# Side-chain changes in a minibinder against XisI

The surface that this minibinder covers on the bacterial protein XisI combines loops, strand residues and short stretches of helix, and exposes aromatic, aliphatic and acidic side chains. A structure prediction model supplies all structures and binding outcomes described here; none is measured.

Target sequence: MDKLNQYQTIIQDLLLEHAKTKPAYGDIEVDVSFDAERHHYQIWHTGWLQKRWVHHCPMHFTIRNNKIWLLANSTEYDLAQELVEQGVPKQDIVLGFHPSYMRELSDYAVG

Starting binder: SLSPEEQEDLNKRIAKLMKELKKKLKENPGTEIGKKTQKLIEKLKKFVRNPGLSKQFGEVEKEIKDFLAQ

Predicted complex (target, then binder):
Amino acid sequence: MDKLNQYQTIIQDLLLEHAKTKPAYGDIEVDVSFDAERHHYQIWHTGWLQKRWVHHCPMHFTIRNNKIWLLANSTEYDLAQELVEQGVPKQDIVLGFHPSYMRELSDYAVG
Amino acid sequence: SLSPEEQEDLNKRIAKLMKELKKKLKENPGTEIGKKTQKLIEKLKKFVRNPGLSKQFGEVEKEIKDFLAQ
């Protein structure tokens, strides 16, 4: 299994595990959205919380140049560390939601 | 969630504290002060890795500022 396929499997398994947990309040659906052709892997929350329509992507990964880019994390989970625990080298992880000067402050890759 | 302006402010505060801690570490190699400084650097890195923790940043920010004021 090449690096791209390995990383795709790790991301998909990670998101499927997280998707088992629903928000505690509201009528919220949790769905995964996997585009293996363009390598975008997302969790979506949709539904009604009282009178408010919820439409939110709390977790979003992409794969670029054989590195995993974390594009969104609005949860308290340390998703980058979860990738490391699954065997992804830190230099293959990019905190894509940060500008370059913030990426330089981490142990992860800048790009 | 934070507005773009709030996120930029948080990022600048983190970057400033990180710079000050790295300077303190460089000035205190192999000392108890250096060990505490390294631990605070690792705490701050958690907020760099996980923007979802922004609500908990205030306590860590105070801890670091108090330490640097000594």

Residues numbered up to 70 belong to the binder, and all higher numbers to the target. Initially, binder helix 1 lies against target Y101, M102 and L105, while helix 2 reaches D78, H98 and S106 to Y108. The following loop meets N73, E76, Y77 and F97, and helix 3 also reaches E76. Each candidate is compared with the parent sequence, the best design up to that point.

## 1. Positions 48 and 49

Changing V to F at position 48 and R to M at position 49 reduces predicted binding. At the end of helix 2, F48 spreads across target L95, H98, M102, L105 and S106. However, M49 cannot keep arginine's salt bridge to D78, and binder K45 loses its own to D107. Broader hydrophobic contact apparently fails to compensate, though neither change is isolated. The parent sequence stays.

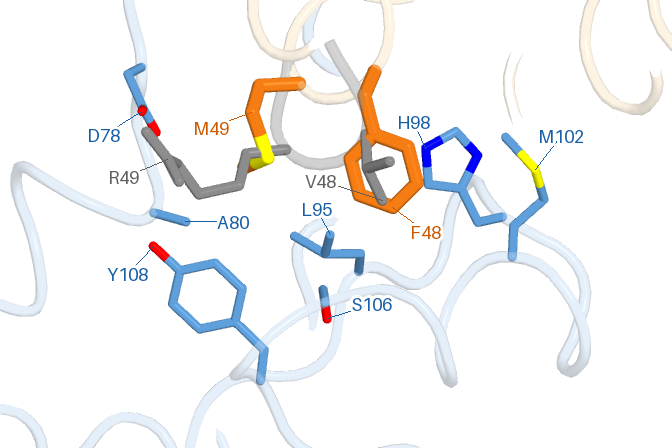
V to F at 48 and R to M at 49 near target D78, L95, H98 and M102, with old side chains gray, new ones orange and target residues blue. Only one of the repeated predictions is pictured each time, with dashes for its possible hydrogen bonds; the text goes by what most predictions agree on, which may be fewer bonds.

## 2. Position 48

The predicted outcome of V to I at position 48 is improved engagement. The backbone hydrogen bond to target H98 persists, while side-chain contact shifts from S106 to L105, plausibly a better partner for an aliphatic group. Binder R49 also reaches L95, and E8 hydrogen-bonds to Y101. This candidate becomes the parent sequence.

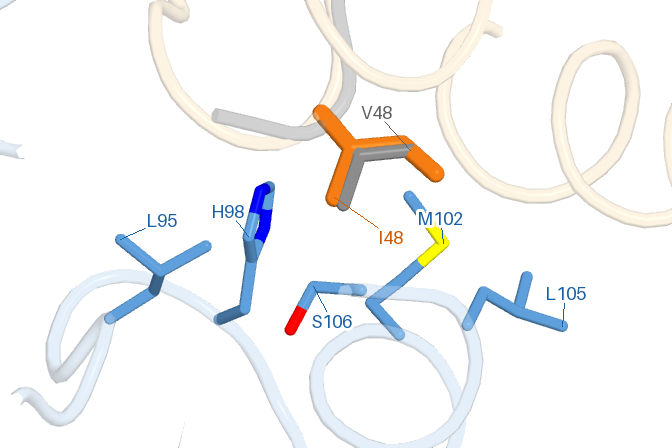
V to I at 48 beside target H98, L105 and S106.

## 3. Position 15

Incorporating A to Q at position 15 is not expected to alter affinity. Alanine in helix 1 already touches target Y101, and glutamine adds L105 without apparent benefit. The change is dropped.

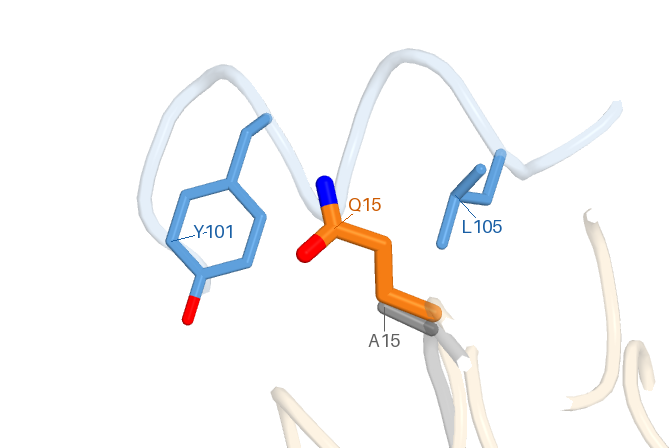
A to Q at 15 with target Y101 and L105.

## 4. Positions 49 and 51

In silico, R to K at position 49 with P to W at position 51 looks like a large downgrade. Lysine retains the salt bridge to target D78 but relinquishes A80 and L95. Tryptophan touches H98 as well as F97, yet removes a proline whose ring may brace the binder loop. Both are discarded.

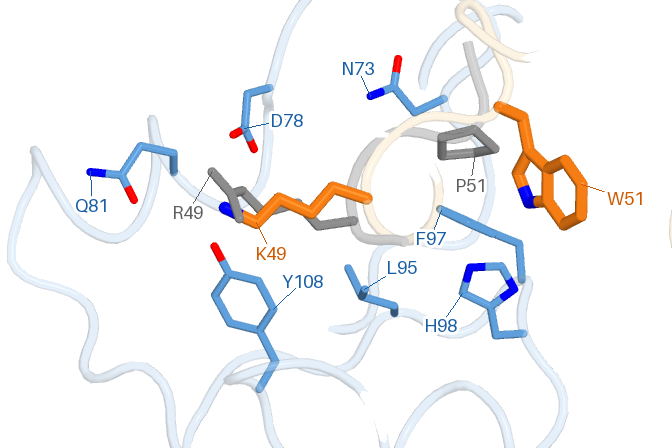
R to K at 49 and P to W at 51 near target D78, L95, F97 and H98.

## 5. Positions 8 and 11

The variant with E to D at position 8 and N to H at position 11 weakens modelled binding. The shorter aspartate loses the hydrogen bond to target Y101. Histidine extends from M102 to P99 and Y101, while binder A15 loses contact with Y101, suggesting that helix 1 sits less comfortably. Neither change is kept.

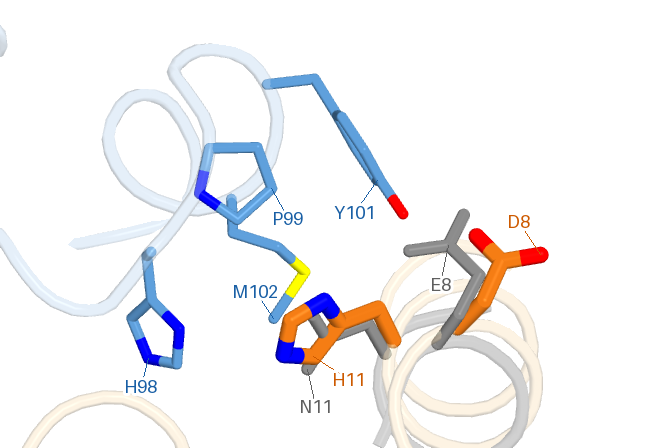
E to D at 8 and N to H at 11 near target P99, Y101 and M102.

## 6. Positions 52 and 56

For G to N at position 52 with Q to Y at position 56, the computed outcome is an improvement. Glycine offers only a backbone hydrogen bond to target N73, whereas asparagine rests against S74 and T75 and bonds to the backbone of N73 and T75. Y56 gives up glutamine's hydrogen bond to E76, but binder K55 forms a salt bridge there. A closer fit between the loops may explain the gain, and both changes enter the parent sequence.

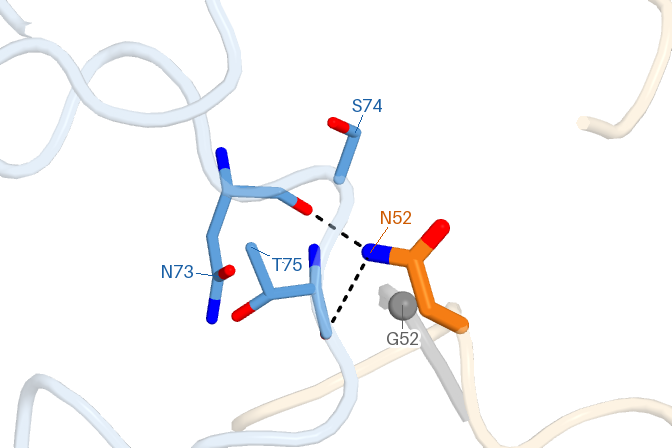
G to N at 52 against target N73, S74 and T75.

## 7. Positions 12 and 15

Introducing K to Y at position 12 and A to W at position 15 should leave predicted affinity about level. Y12, like lysine, only grazes target Y101. W15 turns marginal contact with Y101 and L105 into firmer packing, but bulk again brings no evident advantage. The parent sequence stands.

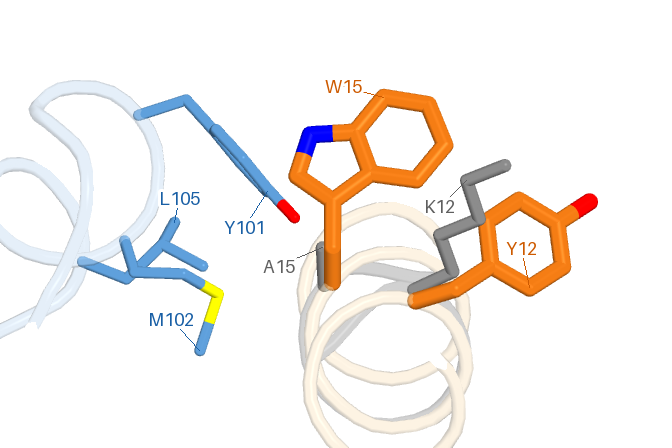
K to Y at 12 and A to W at 15 near target Y101 and L105.

## 8. Positions 8 and 52

Modelled together, E to K at position 8 and N to L at position 52 look like a downgrade. K8 loses an already faint contact with target Y101. Leucine covers S74 to E76 without asparagine's hydrogen bonds, and binder L53 leaves E76. A nonpolar side chain may suit this polar loop poorly, although the charge reversal could contribute. Both are rejected.

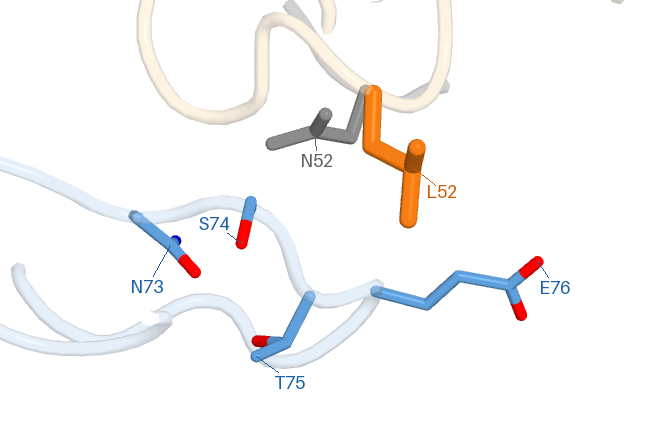
N to L at 52 beside target S74, T75 and E76.

## 9. Position 51

The variant carrying P to D at position 51 sharply reduces predicted binding. Aspartate still touches target F97 and gains a hydrogen bond to the S74 backbone, but neighbouring N50 loses its contacts with E76. Proline probably both shapes the loop and offers F97 a better partner than a carboxylate. It is retained.

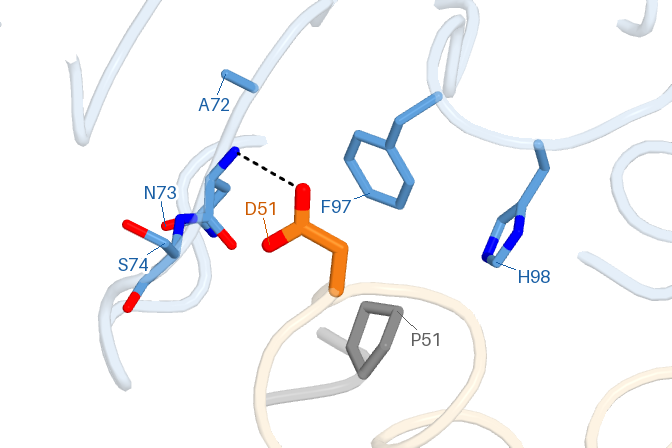
P to D at 51 near target S74 and F97.

## 10. Position 52

The modelled outcome of N to Q at position 52 is essentially no change. Glutamine remains against target S74 and T75 without the hydrogen bonds to their loop's backbone, so those bonds appear dispensable when a polar amide fills the site. N52 stays.

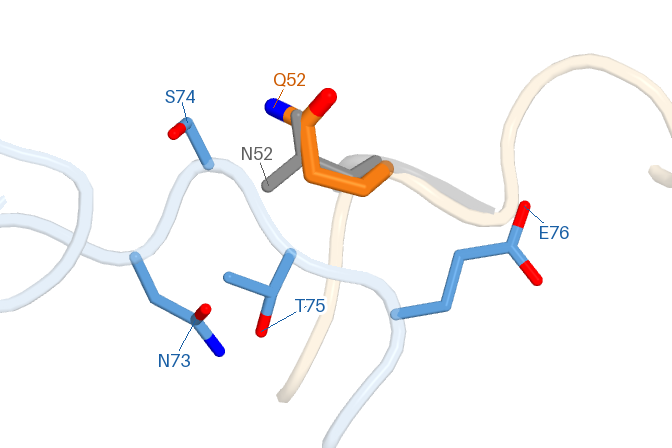
N to Q at 52 beside target N73, S74 and T75.

## 11. Positions 48 and 52

Incorporating I to T at position 48 and N to T at position 52 is predicted to lower affinity greatly. T48 keeps the backbone bond to target H98 but loses L105, while T52 bonds to T75 but no longer to N73. Since glutamine tolerates losing such bonds, the polar group at 48 is the likelier cause, though this is not tested alone. Neither is adopted.

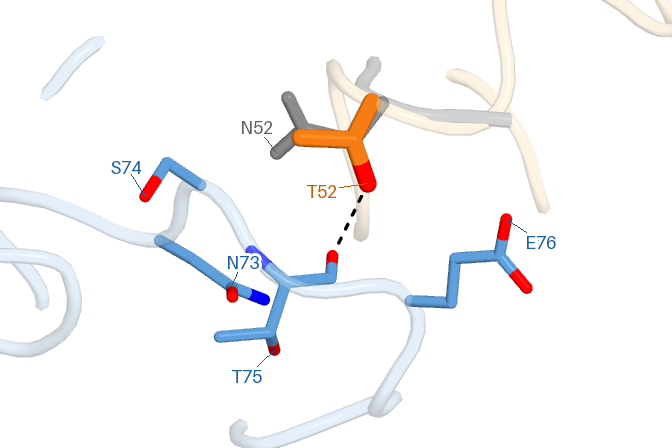
N to T at 52 with target N73, S74 and T75.

## 12. Positions 15 and 49

Computationally, A to V at position 15 with R to V at position 49 looks like an upgrade. V15 settles against target Y101, which alanine only brushes. V49 keeps contact with Y108 while abandoning the D78 salt bridge, which is evidently not required. Compact hydrophobic groups may suit both sites, but their contributions cannot be separated. Both join the parent sequence.

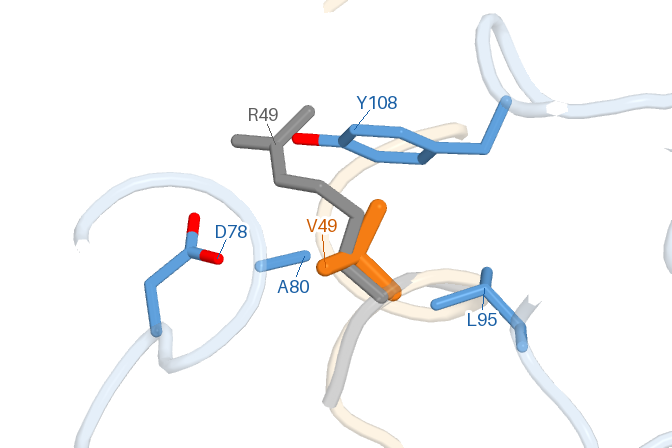
R to V at 49 near target D78 and Y108.

## 13. Positions 19 and 48

The variant with K to A at position 19 and I to V at position 48 does essentially nothing to predicted binding. Neither residue at 19 engages the target persistently. Valine now preserves isoleucine's contacts with H98, M102 and L105, perhaps explaining why it suffices in this background. The parent sequence is unchanged.

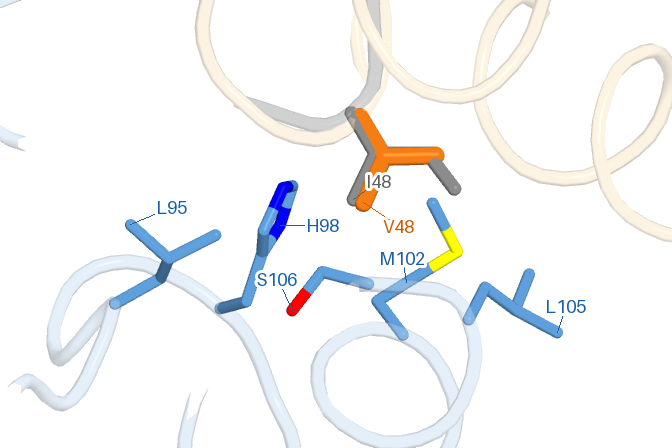
I to V at 48 with target H98, M102 and L105.

## 14. Positions 19 and 35

For K to A at position 19 with K to E at position 35, computed engagement is about the same. These sites, in helices 1 and 2, make no lasting contact with the target before or after. Both lysines remain.

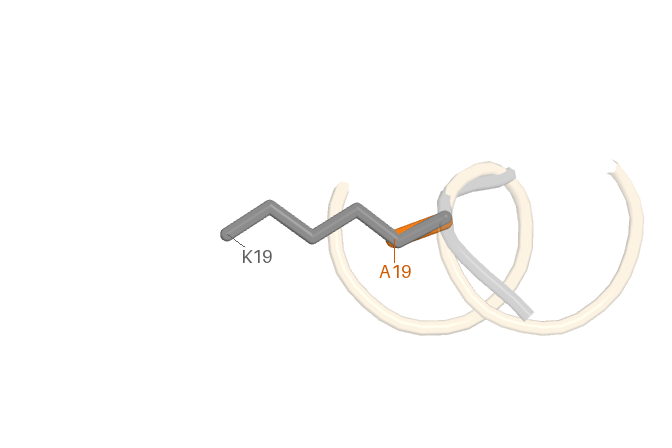
K to A at 19, with no target residue near enough to draw.

## 15. Positions 9 and 35

Combining D to K at position 9 with K to E at position 35 is not expected to shift affinity. Both charge reversals occur away from steady contact with the target, consistent with their lack of effect. Neither is carried forward.

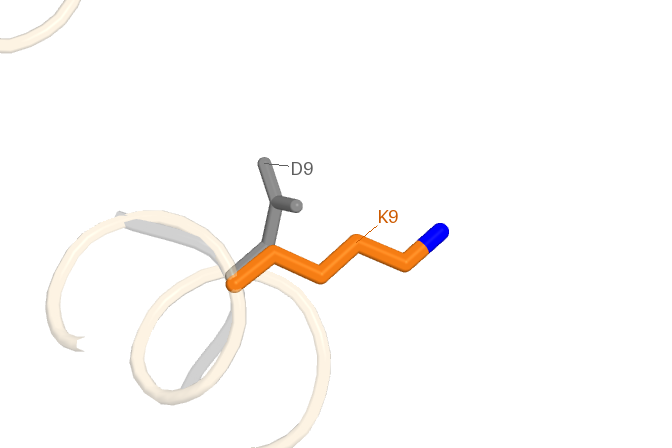
D to K at 9, with no target residue within drawing range.

## 16. Positions 14 and 49

In the model, I to K at position 14 with V to Y at position 49 looks like a severe downgrade. Lysine still meets target M102, but places a charge beside a hydrophobic side chain. Tyrosine keeps Y108, adds S106 and hydrogen-bonds to D107, while binder N52 loses its bond to N73. Either the charge or the added bulk could be responsible, and the parent sequence stays.

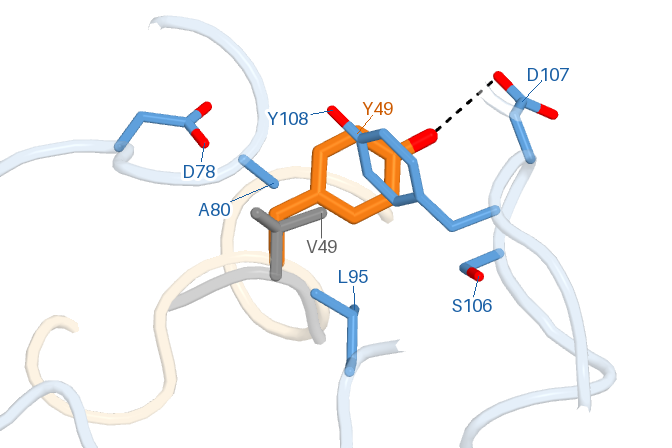
V to Y at 49 near target S106, D107 and Y108.

## 17. Position 11

The variant with N to Y at position 11 lowers predicted binding. Tyrosine extends beyond target M102 to P99 and Y101 and hydrogen-bonds to H98, while binder L53 loses E76. The added contacts do not explain the decline; as with histidine, a ring here may disturb the binder's seating. N11 is kept.

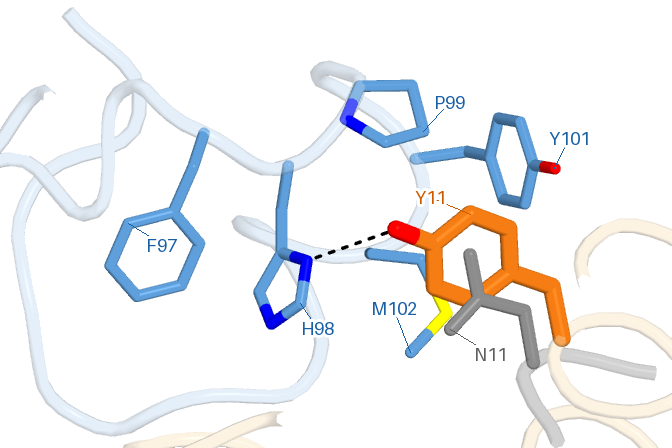
N to Y at 11 beside target H98, P99, Y101 and M102.

## The resulting design

Candidate 12 is the best overall, with a confidently modelled interface and far better predicted binding than the start. It carries A to V at 15, V to I at 48, R to V at 49, G to N at 52 and Q to Y at 56.

Final binder: SLSPEEQEDLNKRIVKLMKELKKKLKENPGTEIGKKTQKLIEKLKKFIVNPNLSKYFGEVEKEIKDFLAQ

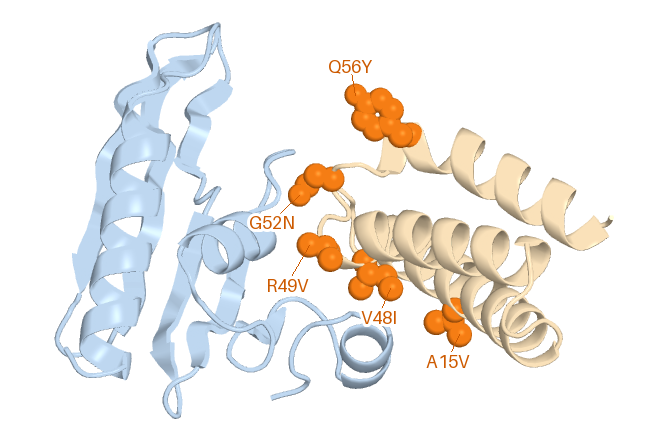
The final complex, with the target pale blue, the binder pale orange and side chains differing from the start as orange spheres.

## What XisI asks of a binder

The predictions favor compact hydrophobic side chains against target Y101, M102, L105 and Y108: isoleucine at binder position 14, valine at 15 and 49, and isoleucine or valine at 48, whose backbone bonds to H98. In the loop, they favor proline at 51 against F97 and an amide at 52 against S74 and T75. The final model also has N50 bonded to the backbone of T75 to Y77, and K45 and K55 paired with D107 and E76, although these binder residues are never varied.

The predictions disfavor replacing P51 or placing a ring at 11. Less certainly, because the changes come in pairs, they argue against lysine at 14, threonine at 48, aromatics at 48 or 49, and leucine or threonine at 52. The changes tried at 9, 19 and 35 appear neutral, and extra contact from a larger side chain is not in itself a sign of better predicted binding.